# A nanobody against acyl carrier protein

One glutamate stands out on this face of bacterial acyl carrier protein: it projects from a helix in an acidic patch, and two loops of the starting nanobody converge on it. Every structure and outcome here is computed, and none is measured.

Target sequence: MSVDTKVKDILLEILDIKEEDIVPTATFIDDLGATSIDLVEIFTAFENTFNVRIDSQAGGKVKTVQDAIDLVQAALTQKGAAS

Starting nanobody: EVQLVESGGGLVQPGGSLRLSCAASGRTSSIKAMAWFRQAPGQEREFVAGIRLKFNVILYADSVRGRFTNSRDNSKNTLYLQMNSLRAEDTAVYYCAARTKSGSLRYIIRGEDLYWGQGTLVTVSS

In silico complex, binder last:
């Protein structure tokens, strides 16, 4: 299952949104209606699902769905390089 | 319908530890999130710790972060609260709560649409 698909599944479970709302340019706060608590929950779900660590500064720069996907892919690349 | 029964409360000295349990029964497969709340005399019930069962996301109130650990067994039927480094201000009736409706943990934190247990008393006193 791809990073994109797993990210989409997490967003659908946590946020009250439809699958068609999840496009790369959609912003979490303005377009998807996420609160700060929702973002904490989402990033924790990413860490648990992908078995990675996401530092708070990197997470704080995420605005869009694509930003989140890129962050997870970068974390996975770093994890694979260290193994 | 969901039923929740808390246990493990008691009297403990400051700095001590207790482990609370919450046994869920009924339609437990419908539970999406669970939480611990507490209520001290004369205070409003406050959120302590919560868990989203899918993805195993755990959130804590700032007042207990680092001292309390929320966990559950593999069956998903029992929620635990390991309380370490207890202080007098932790004295309260501790309630287990469960939510069967979908949505983020913000709704369980707000106390919205929850099933409640009867509570278990924790007293921290020298």
């Amino acid at each position: 299952m791809s990073v994109d698909t797993k990210v989409k599944d997490i967003l659908l479970e946590i946020l009250d949104i439809k699958e068609e709302d999840i496009v790369p340019t959609a912003t979490f706060i303005d377009d998807l209606g996420a609160t700060s608590i929702d973002l904490v929950e989402i990033f924790t779900a990413f860490e648990n699902t992908f078995n990675v660590r996401i530092d708070s500064q990197a997470g704080g720069k995420v605005k869009t769905v694509q930003d989140a996907i890129d962050l997870v892919q970068a974390a996975l690349t770093q994890k694979g390089a260290a193994s | 319908e969901v039923q929740l029964v808390e246990s493990g409360g008691g009297l403990v000295q400051p700095g001590g530890s207790l482990r609370l349990s919450c046994a869920a029964s009924g339609r437990t497969s419908s539970i999406k999130a669970m939480a611990w709340f507490r209520q001290a005399p004369g205070q409003e019930r406050e959120f302590v710790a919560g868990i989203r069962l899918k993805f195993n996301v755990i959130l804590y109130a700032d007042s207990v972060r680092g001292r309390f650990t929320n966990s559950r067994d593999n069956s998903k039927n029992t929620l635990y609260l390991q309380m370490n480094s207890l202080r007098a201000e932790d004295t309260a009736v501790y309630y287990c709560a469960a939510r069967t409706k979908s949505g983020s943990l913000r709704y369980i934190i707000r106390g919205e649409d929850l099933y409640w247990g009867q509570g278990t008393l924790v007293t921290v006193s020298s």

Numbering runs sequentially along each chain. Residues named below 50 belong to the target, and the rest to the binder.

The glutamate is Glu41. In the binder's CDR2 loop, Arg52 forms salt bridges with it and with Glu13, Lys54 also pairs with Glu13, and Phe55 and Val57 rest against the target's helices. In CDR3, Ser104 meets Ile14 and Asp38, Leu105 contacts Glu41, and Arg106 pairs with Asp38. Each mutant is built on, and compared with, the best design so far, called the working design.

## 1. Serine 102 to arginine

Changing serine 102 to arginine produces tighter predicted binding than the starting design. The serine makes no lasting contact. Arginine reaches the target's backbone at Leu12 and Leu15 and forms a salt bridge with Asp16, so its length and positive charge probably suit this acidic loop. Lys54 also gains a salt bridge to Asp9. This mutant becomes the working design.

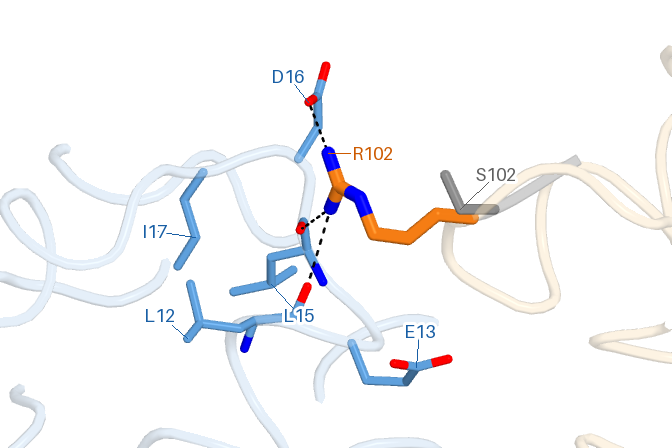
Serine 102 to arginine beside Leu12, Leu15 and Asp16, with the old side chain gray, the new one orange and target residues blue. Only one of the repeated predictions is pictured each time, with dashes for its possible hydrogen bonds; the text goes by what most predictions agree on, which may be fewer bonds.

## 2. Arginine 52 to glutamine, arginine 102 to lysine

With arginine 52 changed to glutamine and arginine 102 to lysine, the nanobody is predicted to be a superior binder. Gln52 gives up both salt bridges and only grazes the glutamates. Lys102 keeps the hydrogen bond to Leu12 and lies against Glu13, but loses Leu15 and Asp16. Meanwhile, Gly103 gains a backbone hydrogen bond with Glu13, and Ser104 bonds to Glu41. A closer fit of CDR3 may outweigh the lost charge pairs. Both mutations are carried forward.

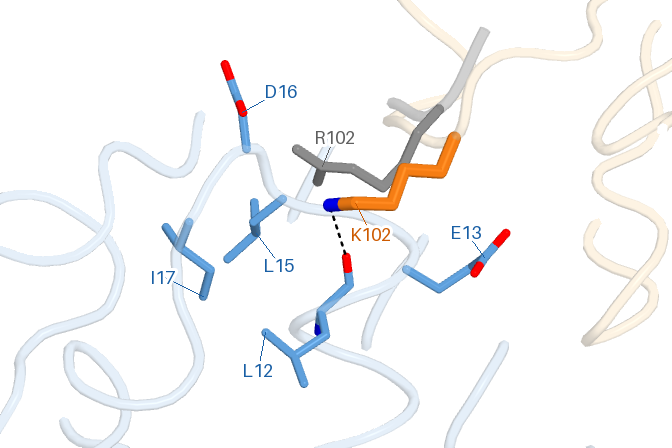
Arginine 102 to lysine near the target's Leu12, Glu13 and Asp16.

## 3. Lysine 102 to serine, serine 104 to tyrosine

The likely effect of lysine 102 to serine with serine 104 to tyrosine is much weaker binding. The model finds no reliable placement for this mutant. Serine may be too short to reach Leu12, and tyrosine too bulky for the space where Ser104 bonds to Ile14, Asp38 and Glu41. Neither mutation is kept.

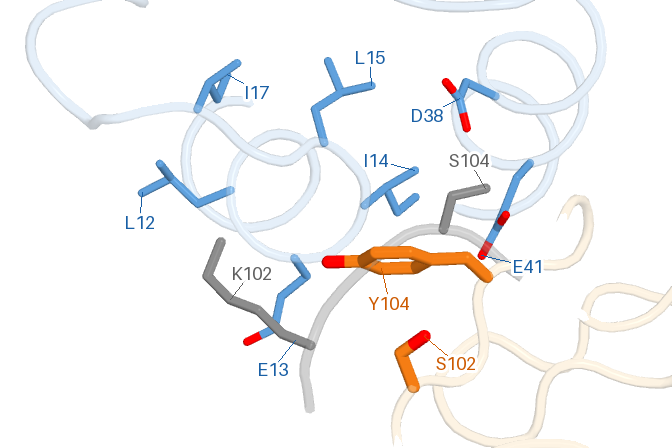
Serine 104 to tyrosine and lysine 102 to serine, with the target's Leu12, Ile14, Asp38 and Glu41.

## 4. Glycine 103 to aspartate, serine 104 to alanine

The mutant combining glycine 103 to aspartate and serine 104 to alanine is expected to bind less tightly than the working design. Asp103 trades the backbone bond with Glu13 for bonds to Ile14 and Asp16, but brings negative charge close to Asp16 and Asp38. Ala104, lacking a hydroxyl, holds no stable contact. Repulsion and lost hydrogen bonds may both contribute, and the pair is dropped.

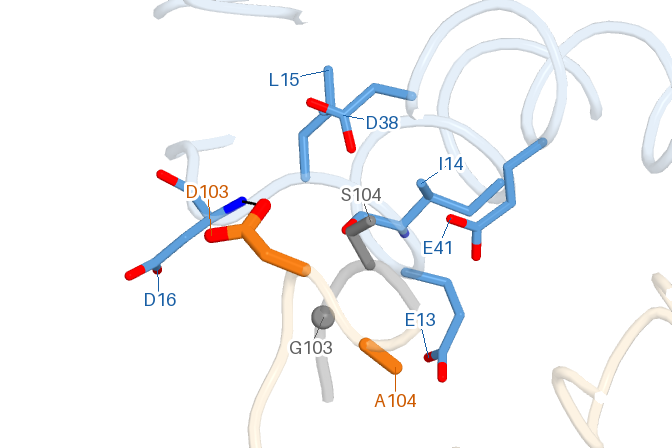
Glycine 103 to aspartate and serine 104 to alanine near the target's Ile14, Asp16 and Asp38.

## 5. Lysine 102 to arginine, isoleucine 108 to valine

All told, the mutant with lysine 102 to arginine and isoleucine 108 to valine is predicted to bind more strongly. Arg102 retains lysine's contacts with Leu12 and Glu13 while recovering Leu15 and Asp16, plausibly because its guanidinium group can donate hydrogen bonds in several directions. Neither residue at 108 engages the target consistently, although an indirect contribution remains possible. The working design now carries Gln52, Arg102 and Val108.

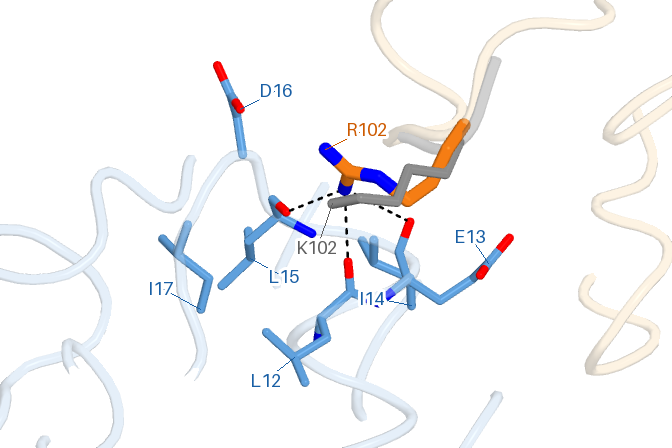
Lysine 102 to arginine beside the target's Leu12, Glu13, Leu15 and Asp16.

## 6. Valine 57 to threonine, arginine 106 to phenylalanine

Valine 57 to threonine with arginine 106 to phenylalanine is a probable large impairment. The more polar Thr57 still touches Thr44 and Ala45 but leaves Glu41. Phe106 lies against Thr35 and Ile37 and cannot replace the salt bridge to Asp38. Ser104 also loses its bond to Glu41. The added nonpolar contact apparently fails to repay these losses, and both mutations are discarded.

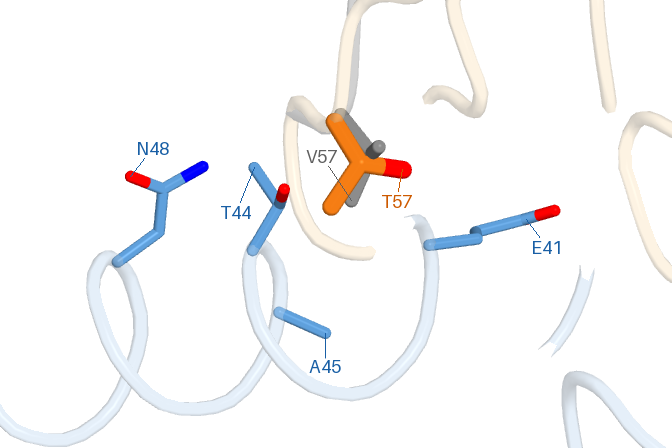
Valine 57 to threonine near the target's Glu41, Thr44 and Ala45.

## 7. Glycine 103 to serine

Glycine 103 to serine produces looser predicted binding than the working design. Serine hydrogen-bonds to Glu13, but the backbone-to-backbone bond is gone. Arg102 shifts its packing from Glu13 to Asp16, and Ser104 releases Glu41. This single mutation suggests that glycine's small size or flexibility helps seat its neighbors. Glycine stays.

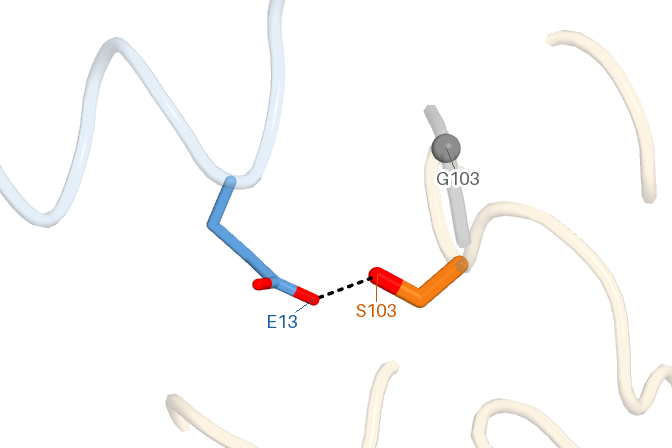
Glycine 103 to serine beside the target's Glu13, with the old binder superimposed on the new pose.

## 8. Phenylalanine 55 to methionine, leucine 59 to asparagine

With phenylalanine 55 changed to methionine and leucine 59 to asparagine, the model gives a far inferior binder. Phe55 covers Asp9, Ile10, Glu13 and Ala45, and its backbone bonds to Asn48. In the mutant the whole nanobody shifts: Met55 lands on Thr35, and position 59 moves from Ile37 and Val40 to brush Asp30 and Asp31. The flat ring may anchor the pose, though its role is not isolated. The pair is set aside.

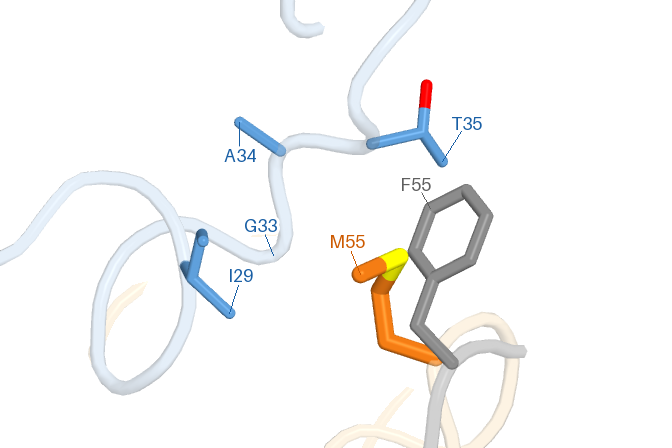
Phenylalanine 55 to methionine near the target's Gly33 and Thr35, with the old binder superimposed on the new pose.

## 9. Serine 104 to aspartate, leucine 105 to isoleucine

Serine 104 to aspartate with leucine 105 to isoleucine is likely to weaken binding greatly. No trustworthy pose emerges, so new contacts cannot be assigned. In the old arrangement, aspartate would face the like charges of Asp38 and Glu41, and isoleucine's branch near the backbone could disturb the hold of position 105 on Glu41. The working design stands.

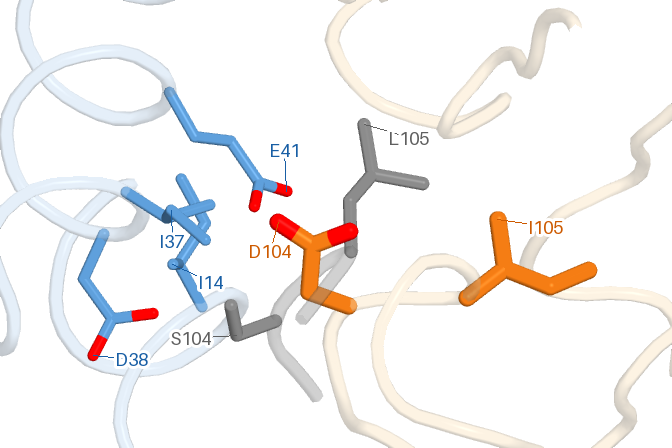
Serine 104 to aspartate and leucine 105 to isoleucine, superimposed on the earlier pose near the target's Asp38 and Glu41.

## 10. Leucine 105 to threonine, isoleucine 109 to serine

The mutant with leucine 105 to threonine and isoleucine 109 to serine is expected to bind far less tightly. Thr105 keeps the backbone bond to Glu41 and exchanges leucine's packing for another hydrogen bond. Ser109 loses a faint contact with Ile37, and Arg106 parts from Asp38. Removing two hydrophobic side chains may leave CDR3 poorly supported. Neither change is retained.

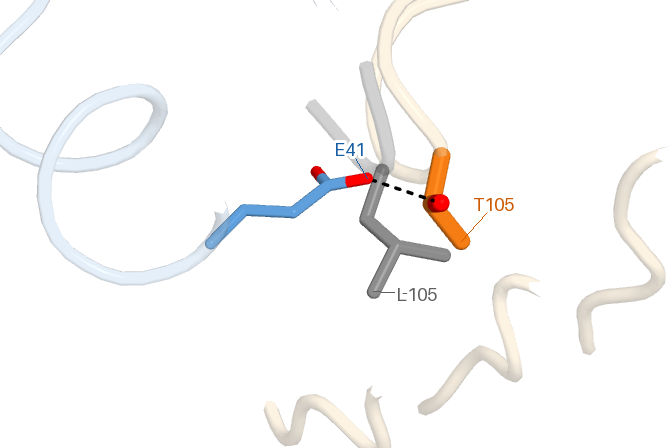
Leucine 105 to threonine beside the target's Glu41.

## 11. Glycine 103 to alanine, serine 104 to threonine

Overall, glycine 103 to alanine with serine 104 to threonine gives weaker predicted binding. Ala103 loses the bond to Glu13 and only skims Glu41. Thr104 touches and hydrogen-bonds to Ile14 but no longer bonds to Asp38 or Glu41. Each mutation adds just a methyl group, which suggests a closely fitted stretch of loop. Both are dropped.

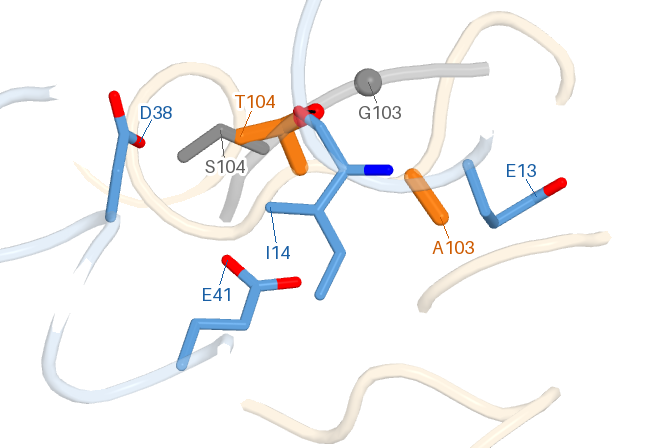
Serine 104 to threonine and glycine 103 to alanine near the target's Glu13, Ile14, Asp38 and Glu41.

## 12. Glycine 103 to serine, serine 104 to arginine

Glycine 103 to serine with serine 104 to arginine is a probable impairment. Arg104 forms salt bridges with Asp16 and Asp38 and bonds to the backbone of Gly33, while Tyr107 also reaches Asp16. However, the backbone-to-backbone bonds with Glu13 and Ile14 disappear, as does the bond from position 104 to Glu41. Ser103 is already unfavorable alone, and the new charge pairs do not rescue it. The working design is unchanged.

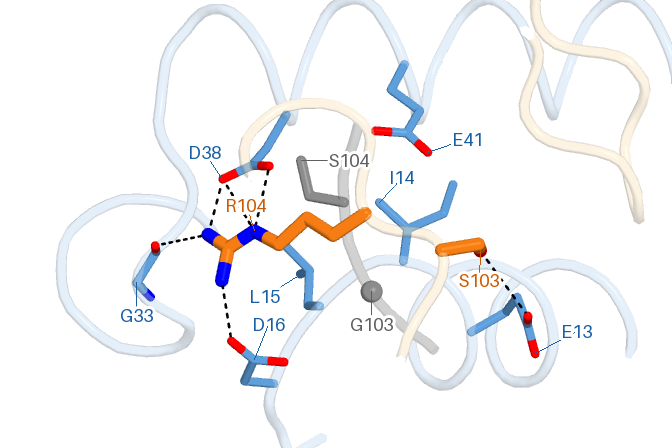
Serine 104 to arginine and glycine 103 to serine among the target's Glu13, Asp16, Gly33 and Asp38.

## 13. Glycine 103 to tyrosine, arginine 106 to glutamate

Changing glycine 103 to tyrosine and arginine 106 to glutamate produces much looser predicted binding. Tyr103 rests on Glu13 without glycine's backbone bond, and Ser104 again loses Glu41. Glu106 bonds to Thr35, but replaces the salt bridge to Asp38 with a probably repulsive pairing of like charges. The mutant is discarded.

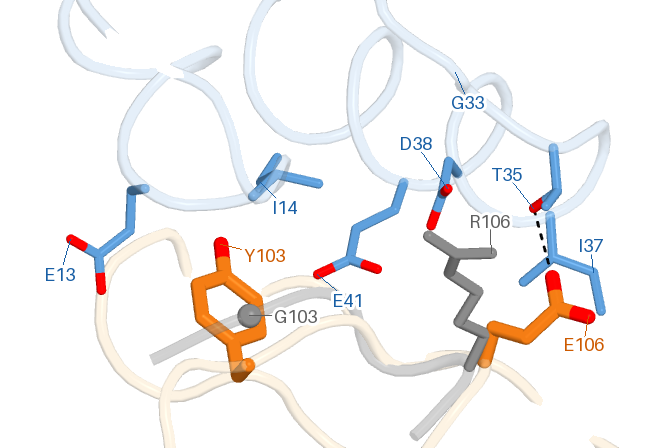
Arginine 106 to glutamate and glycine 103 to tyrosine near the target's Glu13, Thr35 and Asp38.

## 14. Isoleucine 109 to alanine

With isoleucine 109 changed to alanine, the nanobody is predicted to be a far inferior binder. Only a glancing contact with Ile37 is lost, too little to explain the result. Isoleucine may brace CDR3 from within, which would also fit mutant 10. Ile109 stays.

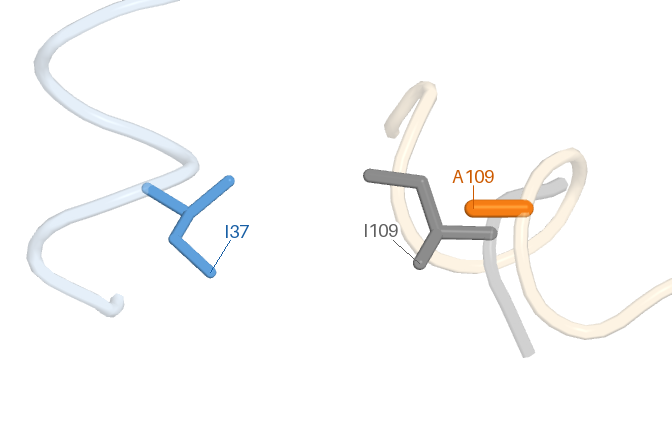
Isoleucine 109 to alanine near the target's Ile37.

## 15. Leucine 59 to tyrosine

The likely effect of leucine 59 to tyrosine is that binding gets neither stronger nor weaker. Both side chains only brush Ile37 and Val40, so this edge of the interface seems to accept a larger residue without rewarding it. Leucine is retained.

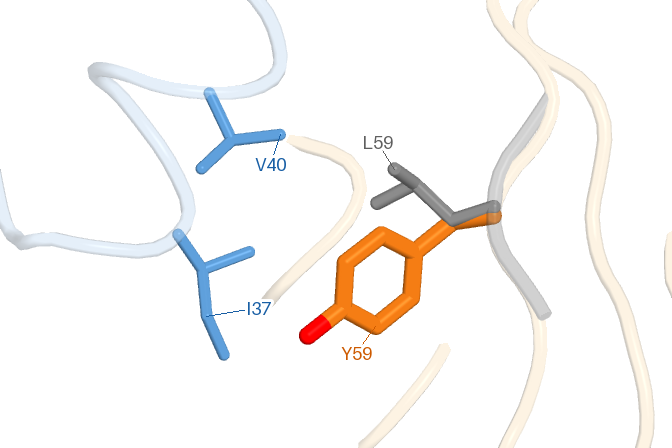
Leucine 59 to tyrosine near the target's Ile37 and Val40.

## 16. Valine 57 to isoleucine, arginine 102 to lysine

The mutant with valine 57 to isoleucine and arginine 102 to lysine is expected to bind less tightly than the working design. Ile57 touches Glu41, Thr44 and Ala45, just as valine does. Lys102 loses the bonds to Leu12, Leu15 and Asp16, making it the likelier cause, in agreement with mutant 5. Neither mutation is adopted.

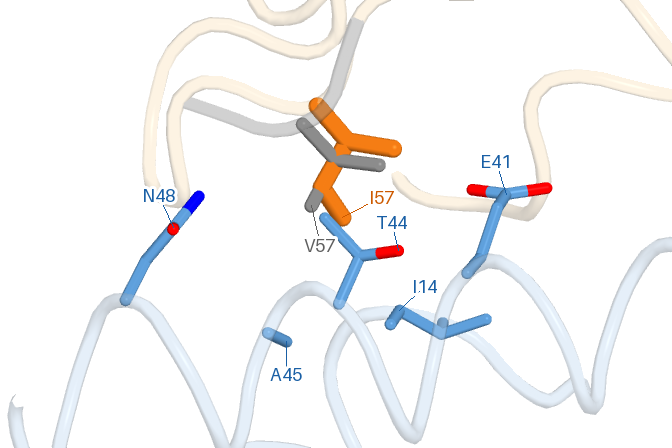
Valine 57 to isoleucine against the target's Glu41, Thr44 and Ala45.

## What the target asks of a binder

The best design is mutant 5, which differs from the start by arginine 52 to glutamine, serine 102 to arginine and isoleucine 108 to valine. Its interface is modelled confidently, and its predicted binding is far stronger than the starting design's.

Final nanobody: EVQLVESGGGLVQPGGSLRLSCAASGRTSSIKAMAWFRQAPGQEREFVAGIQLKFNVILYADSVRGRFTNSRDNSKNTLYLQMNSLRAEDTAVYYCAARTKRGSLRYVIRGEDLYWGQGTLVTVSS

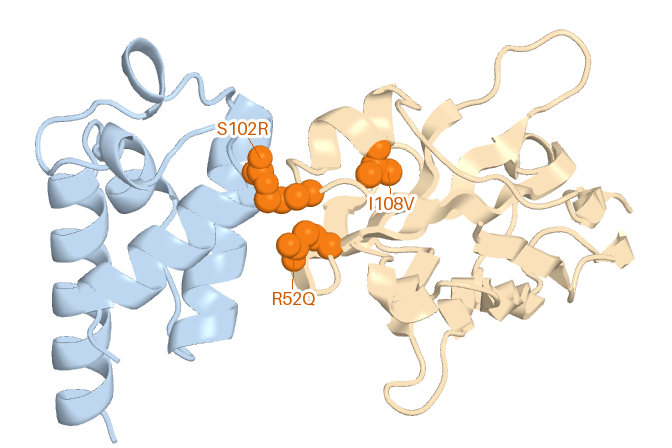
The final complex, with the target pale blue, the binder pale orange and the side chains that differ from the start as orange spheres.

The predictions favor positive charge in particular places: Arg102 at the target's Asp16 loop, Arg106 at Asp38 and Lys54 at Glu13. Between the arginines, they favor glycine at 103, a small hydroxyl side chain at 104 and leucine at 105, whose backbones bond to Glu13, Ile14 and Glu41. They also favor an aromatic ring at 55 and a compact nonpolar residue at 57 against the helices, and a large hydrophobic residue at 109. Apart from those at 102, 103 and 109, these preferences rest on paired mutations or modelled contacts.

The predictions argue against acidic residues facing Asp16, Asp38 or Glu41, added bulk at 103 and 104, and trimming Ile109. Nor do they reward salt bridges indiscriminately: the best design does without those of Arg52, and the mutant that adds them through Arg104 falls short of it.